# Fitting a helical minibinder to a PepSY domain

A surface that mixes oily and charged side chains sets a binder two problems at once: it must cover nonpolar groups closely, and it must leave charges with either water or a partner. The site on this PepSY domain-containing protein from Aquificaceae was such a surface, spread across helices, strands and loops.

Target sequence: MKVLVILLFASLSFAGSYHDCIRNAVAIERAIEVARDYVGKPFKVWIGQSKRTGECYWKVNGTEGYIILKAETGEIIKFYRNR

Starting binder, 87 residues: SEEFKELFEFLKYVYGMLLVVKKLVIEKTGDERTIDTLETLIEIHEEAQKYMDENENNMDDDEMGSILSMVLAIKASLISILEELGA

A model of the two together, with the target as the first chain:
């Protein structure tokens, strides 16, 4: 039920910040598309937010590495390759 | 925990949406790019479900928050795809 789902998000107390990040972010499929060239097969994707600046980031783990993108633009910030 | 159960139920709900939306895209448009995207999202969702199953009593708030952010983003993508199909 939609009301129960809304209450779940409120009870987790973080939904407002993630909601704003997701609303302004490039779509998850775009983040995955960018990440594939760097991380291999993606298996984990999430939004992170800097507590210092409030800026939002896509973070993608894959079989070959880990990448951080600016959420709003898809611009690559950092890339770490396994090994 | 109660938060874990609620998140796991939400994750399973969105998983059902993923499967339904993929079927609809196949039936209505057959758009290969969208189908490939949905298959990737399904795989990512399945890995998250496996992780939650394996760590039921060992997940902290940060891990649950990251899974929640992923599931919310997947749901947003599904709503966008459904709107395109309905237009």
């Amino acid at each position: 039920m939609k009301v129960l789902v809304i209450l779940l998000f409120a009870s987790l107390s973080f939904a407002g910040s993630y909601h704003d990040c997701i609303r302004n972010a490039v779509a998850i499929e775009r983040a995955i598309e960018v990440a594939r060239d760097y991380v291999g097969k993606p298996f984990k994707v999430w939004i992170g937010q800097s507590k210092r600046t409030g800026e939002c980031y896509w973070k993608v783990n894959g079989t070959e590495g880990y990448i951080i993108l600016k959420a709003e633009t898809g611009e690559i910030i950092k890339f770490y390759r396994n090994r | 925990s109660e938060e874990f159960k609620e998140l796991f139920e939400f994750l399973k709900y969105v998983y059902g949406m993923l499967l339904v939306v993929k079927k609809l895209v196949i039936e209505k448009t057959g758009d290969e790019r969208t189908i490939d995207t949905l298959e990737t999202l399904i795989e990512i969702h399945e890995e998250a479900q496996k992780y939650m199953d394996e760590n039921e009593n060992n997940m902290d708030d940060d891990e649950m928050g990251s899974i929640l952010s992923m599931v919310l983003a997947i749901k947003a993508s599904l709503i966008s795809i459904l709107e395109e199909l309905g237009a």

All structures and outcomes described here were predicted by a model, and none was measured experimentally.

The binder initially met the target through its second and third helices. Each variant carried one or two swaps made on the template, meaning the best design so far, and was compared with it. Swaps always refer to binder residues.

## Helix 3 and the target's nonpolar surface

The first variant was p.Ser66Tyr/p.Leu72Glu. Binder Ser66 had rested against target Trp46, and binder Leu72 against target Ile22. Modeling suggested that the binder lost affinity. No reliable pose emerged. A carboxylate beside an isoleucine may have been costly, but the swaps were not tested separately.

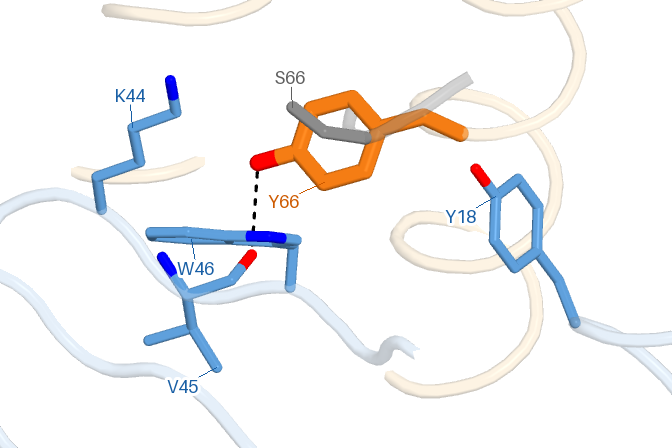
The p.Ser66Tyr swap near target Tyr18, Lys44, Val45 and Trp46, with the old side chain gray, the new one orange and target residues blue. These views use one predicted model apiece and draw its polar contacts as dashes; the text follows the consensus of the predictions, so the two can differ.

In p.Leu68Phe/p.Ala73Asp, the original leucine had touched target Phe9, and the alanine target Ile28 and Trp58. As modeled, the pair appeared to impair binding severely. The binder could not be placed with confidence. Burying aspartate among nonpolar groups was a plausible cause, though the phenylalanine may have contributed.

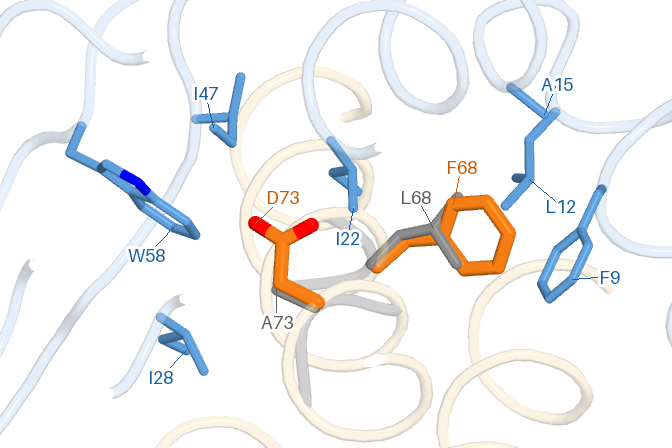
The p.Leu68Phe/p.Ala73Asp variant laid onto the template's pose, near target Phe9, Ile28 and Trp58.

With p.Ala73Arg, only the methyl group facing target Ile28 and Trp58 was replaced. This variant was predicted to bind far more loosely. Its pose was also uncertain, but a long, charged side chain probably could not fit where alanine had.

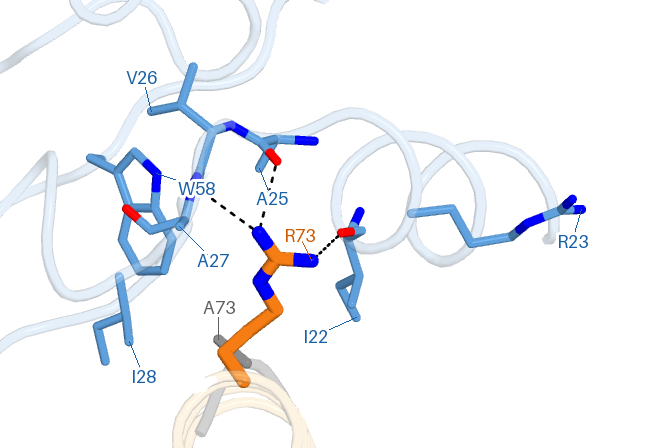
The p.Ala73Arg swap near target Ile22, Ile28 and Trp58.

The swap p.Ser66Glu changed the serine lying against target Trp46. The computed binding outlook was strongly positive, and this variant became the template. Glu66 kept the tryptophan contact, lay along target Lys44 and formed a salt bridge with it, while binder Ser69 gained packing against target Ile47. Glutamate probably suited the spot because its methylene groups could pack while its charged tip reached the lysine.

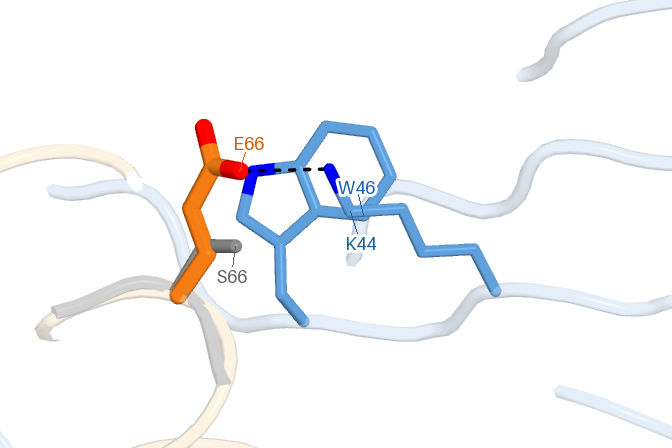
The p.Ser66Glu swap beside target Lys44 and Trp46.

Next, p.Leu72Val shortened a leucine that, in this template, only grazed target Ala15, Tyr18, His19 and Ile22. Modeling suggested a loss of affinity. Yet Val72 packed against target Ile22, and binder Glu3 gained contact with target Leu7, so the contacts did not explain the result. Valine's weaker preference for helices was one possibility.

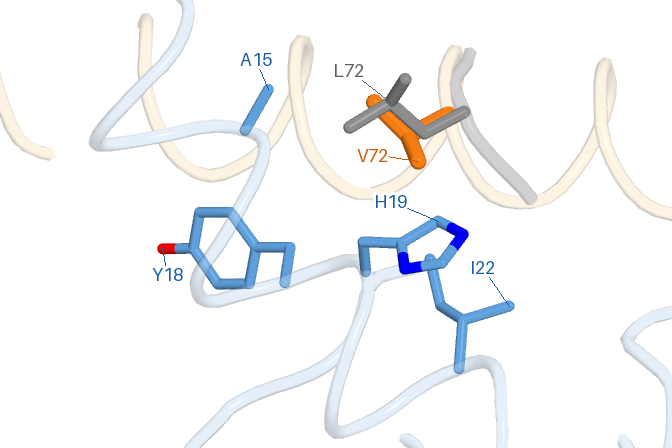
The p.Leu72Val swap near target Ala15, Tyr18, His19 and Ile22.

In p.Glu66Trp/p.Met70Val, the glutamate had engaged target Lys44 and Trp46, and the methionine had covered target Val45. The modeled pair appeared to weaken binding greatly. Trp66 touched both of glutamate's partners but made no salt bridge, Val70 only brushed target Ile28 and Val45, and binder Ser69 lost its packing against target Ile47. The missing charge pair, the thinner packing or both could have been responsible.

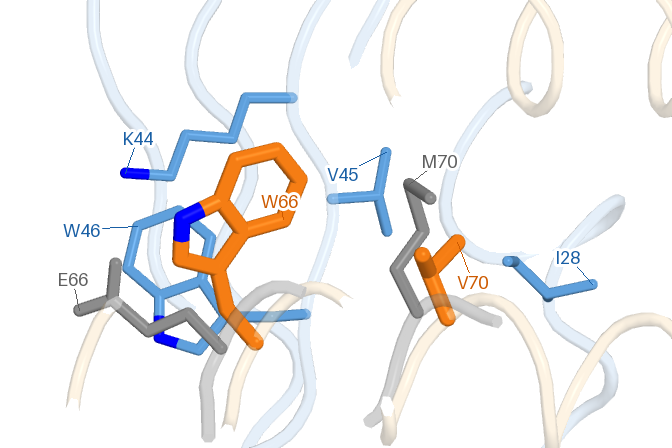
The p.Glu66Trp/p.Met70Val swaps near target Ile28, Lys44, Val45 and Trp46.

The variant p.Leu72Ile/p.Ala73Leu altered the lightly engaged leucine and the alanine now nestled among target Ile22, Ile28 and Trp58. It was predicted to bind much more loosely. No trustworthy pose was found. Both new residues were nonpolar, which hinted at crowding at position 73, although isoleucine's branching at 72 could also have mattered.

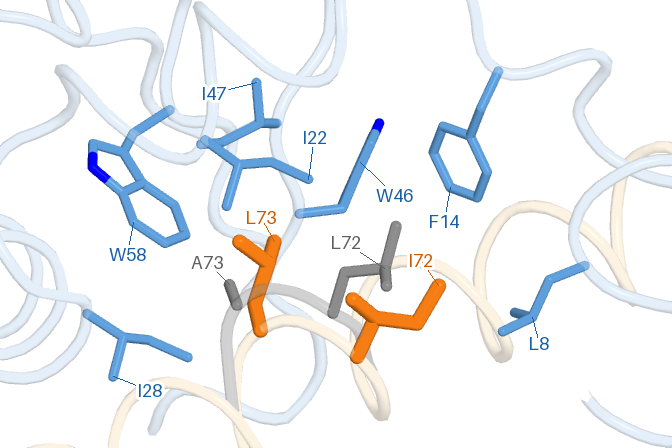
The p.Leu72Ile/p.Ala73Leu swaps near target Ile22, Ile28, Ile47 and Trp58.

In p.Glu66Ala/p.Ala76Met, the glutamate had been paired with target Lys44, while the alanine had scarcely reached target Ile22. The predicted outlook was strongly negative. Ala66 retained only target Trp46. Met76 settled against target Ile22, but binder Ala73 lost its contact there. Removing the salt bridge was again a reasonable suspect, though not an isolated one.

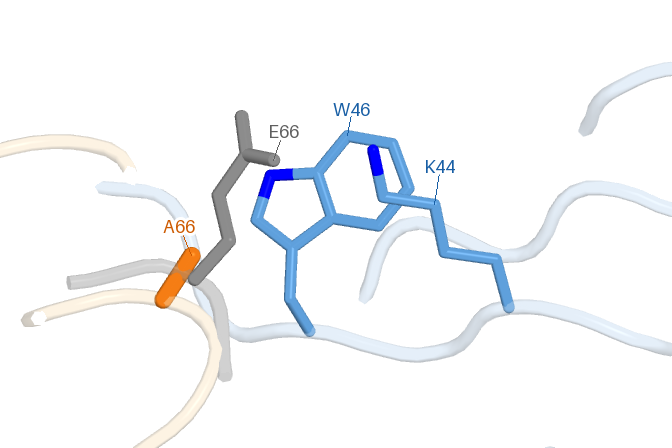
The p.Glu66Ala swap beside target Lys44 and Trp46.

The swap p.Ala73Pro returned to the alanine among target Ile22, Ile28 and Trp58. Modeling indicated a large loss of affinity. The pose shifted, leaving Pro73 against target Ile22, Ile47 and Trp58. Some contacts formed elsewhere, but binder Glu66 left target Trp46, and binder Ser69 lost its hydrogen bond to the backbone of target Ile47. Proline lacks the amide hydrogen that a helix uses, so it may have distorted this segment.

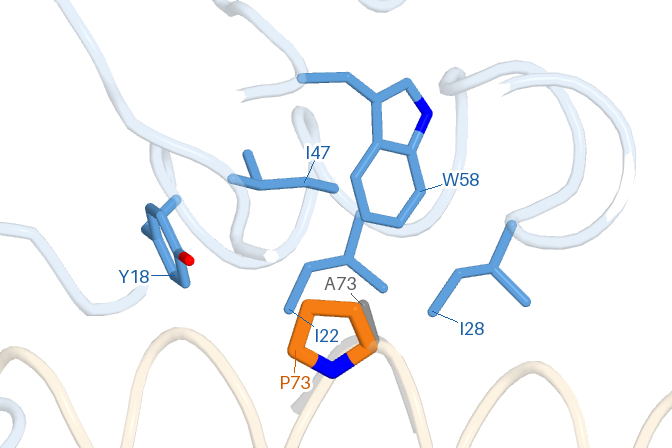
The p.Ala73Pro swap among target Tyr18, Ile22, Ile28, Ile47 and Trp58.

## Helix 2 and positions outside the interface

In p.Lys5Arg/p.Glu47Arg, the helix 1 lysine had no lasting target contact, and the helix 2 glutamate only skimmed target Phe43. In the model, the pair appeared to enhance binding, and both swaps joined Glu66 in the template. Arg47 packed against target Phe43, binder Leu41 regained a contact with target Ile32, and Arg5 stayed unengaged. Arginine's flat, cationic end often favors aromatic rings, making position 47 the likelier contributor, though neither swap was tested alone.

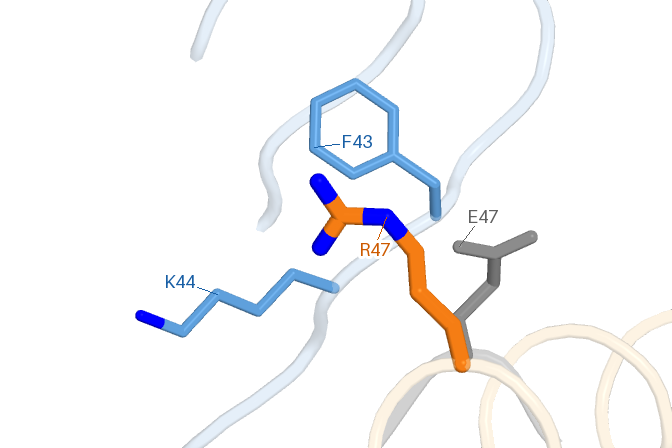
The p.Glu47Arg swap beside target Phe43 and Lys44.

The swap p.Leu7Phe enlarged a helix 1 residue with no regular target partner. The variant was predicted to bind much like the template and was not kept. Phe7 found no partner either, and a new contact between binder Ile44 and target Val45 brought no evident benefit.

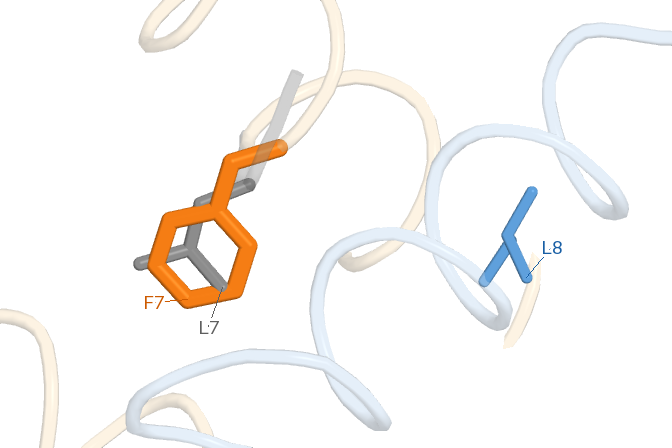
The p.Leu7Phe swap near target Leu8.

With p.Val20Lys, a charge entered another helix 1 position lacking steady contact. The computed outlook was neutral, and the template stayed. Lys20 also remained clear of the target, which probably explained the tolerance.

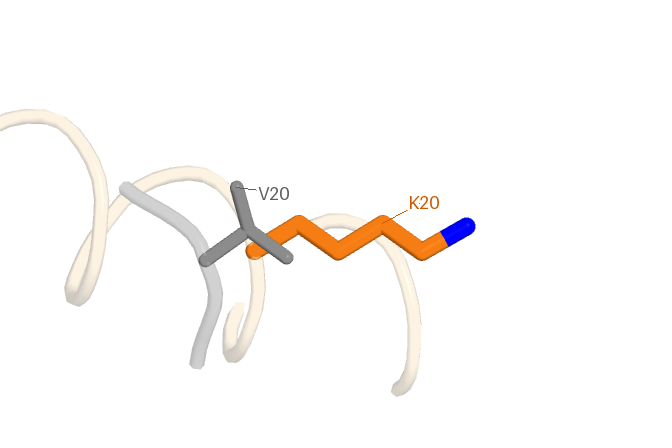
The p.Val20Lys swap, with no target residue close enough to draw.

The swap p.Thr40Glu replaced a helix 2 threonine that packed against target Ile32 and hydrogen-bonded to target Arg36. Modeling suggested that affinity fell sharply. Glu40 formed a salt bridge with that arginine, but both it and binder Leu41 lacked packing against target Ile32, and binder Leu68 came away from target Ala15 and Tyr18. The charge pair apparently could not repay the loss of close nonpolar fit.

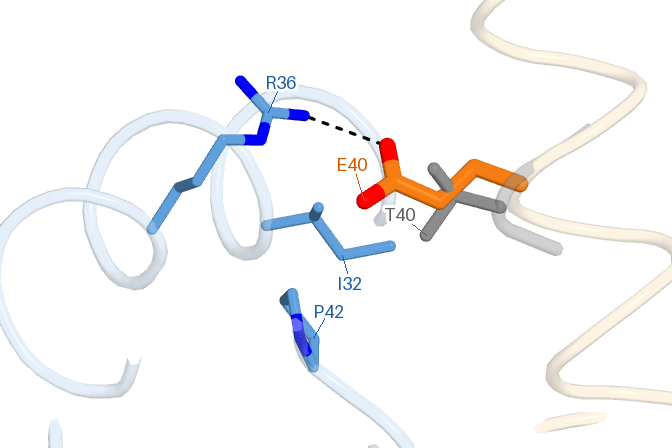
The p.Thr40Glu swap near target Ile32, Arg36 and Pro42.

In p.Thr34Arg/p.Lys75Glu, neither the helix 2 threonine nor the helix 3 lysine had touched the target consistently. The modeled pair appeared to strengthen binding, and both swaps entered the template. Arg34 formed a salt bridge with target Glu29, while Glu75 remained unengaged. Binder Thr37, Thr40 and Ile44 gained packing against target Ile32, Pro42 and Val45, respectively. A charge pair added without sacrificing packing was a plausible explanation, although Glu75 could have helped indirectly.

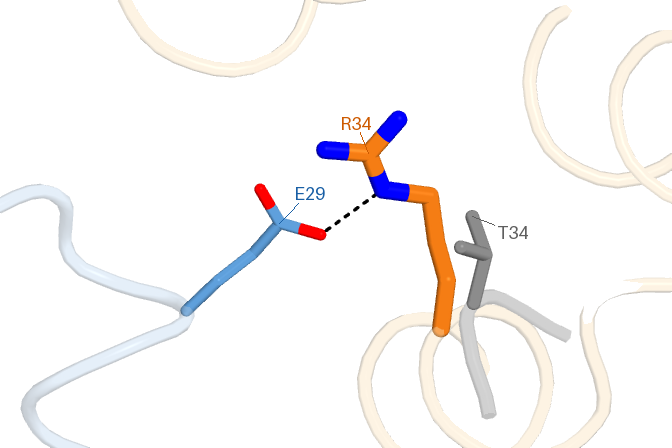
The p.Thr34Arg swap beside target Glu29.

## The helix 3 contact face and the interface margins

In p.Ser69Met/p.Ile74Met, the serine had touched target Tyr18 and Ile47 and hydrogen-bonded to the latter's backbone, while the isoleucine had met target Ile28. The variant was predicted to bind more loosely. Met69 added contact with target Ile22 but lost the hydrogen bond, and Met74 still met target Ile28. Binder Glu66 lost its salt bridge and its contact with target Trp46, and binder Leu68 left target Ala15. Extra bulk at 69 may have displaced these neighbors, though the swaps' effects could not be separated.

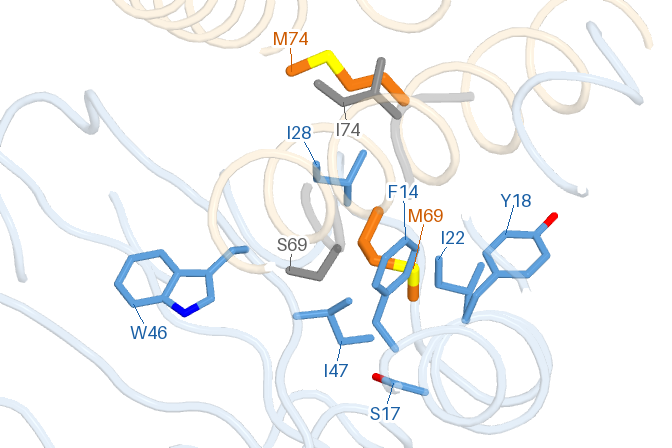
The p.Ser69Met/p.Ile74Met swaps near target Tyr18, Ile22, Ile28 and Ile47.

The variant p.Phe10Val/p.Gly65Ser changed an unengaged helix 1 phenylalanine and a helix 3 glycine whose backbone hydrogen-bonded to target Tyr18. The predicted outlook was neutral, so neither swap was kept. Val10 touched target Leu8 and Phe9, and Ser65 packed against target Tyr18 in place of the hydrogen bond. These changes may have been minor or may have offset each other.

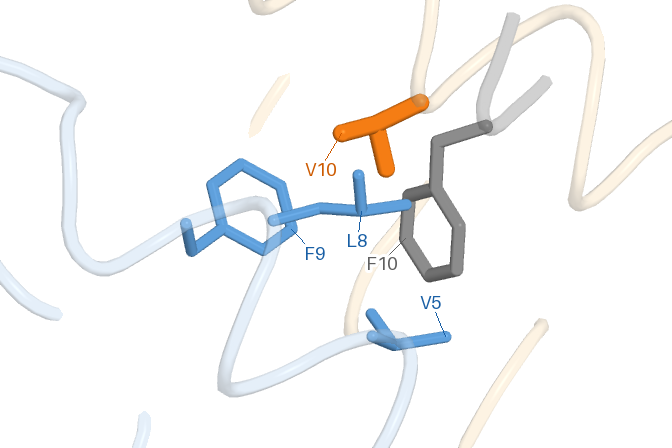
The p.Phe10Val swap near target Val5, Leu8 and Phe9.

In p.Glu3Asp/p.Glu43Arg, binder Glu3 had grazed target Ser11, and binder Glu43 had formed a salt bridge with target Lys41. Modeling suggested that the binder retained about the same affinity, and the template was unchanged. Neither new residue held a steady contact. The lost bridge was perhaps worth little, as is common for charge pairs exposed to water.

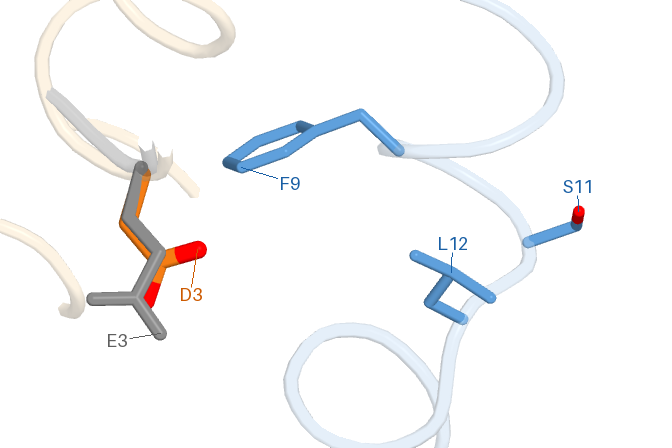
The p.Glu3Asp swap near target Phe9, Ser11 and Leu12.

## The whole interface

The best design carried p.Lys5Arg/p.Thr34Arg/p.Glu47Arg/p.Ser66Glu/p.Lys75Glu. It was predicted to bind far better than the starting binder, and its interface was modeled with confidence.

Final sequence: SEEFRELFEFLKYVYGMLLVVKKLVIEKTGDERRIDTLETLIEIHERAQKYMDENENNMDDDEMGEILSMVLAIEASLISILEELGA

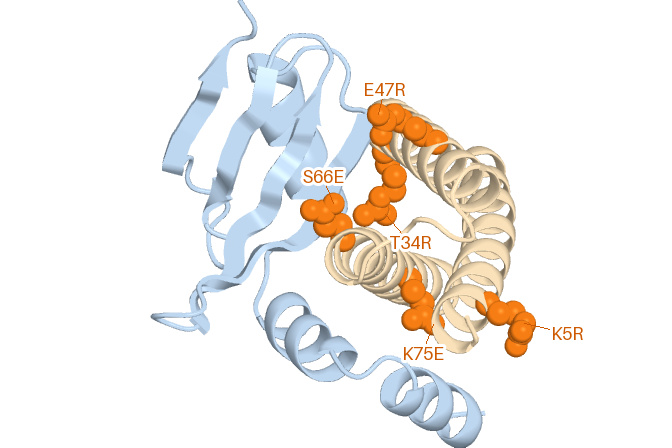
The final complex, with the target pale blue, the binder pale orange and side chains that differ from the start as orange spheres.

On helix 3, the predictions favored glutamate at 66, lying against target Trp46 and pairing with target Lys44. This was the only gain traced to a single swap. They also favored small residues nearby: alanine at 73 against target Ile22, Ile28 and Trp58, and probably serine at 69 for its bond to the target backbone. Binder Leu68, Met70 and Ile74 supplied the surrounding nonpolar contact, and leucine was preferred to valine at 72.

On helix 2, the favored design kept Thr37, Thr40, Leu41 and Ile44 against the patch formed by target Ile28, Ile32, Pro42, Phe43 and Val45. Arginines at 34 and 47 flanked them, facing target Glu29 and Phe43, though each arrived with a second swap. The helix 1 positions tested and the charge at binder position 43 seemed to matter little.

The predictions argued against charge, bulk or proline at 73, against giving up glutamate at 66, and against trading threonine's packing at 40 for a salt bridge. Overall, they favored complementary charges where these left the close nonpolar fit intact.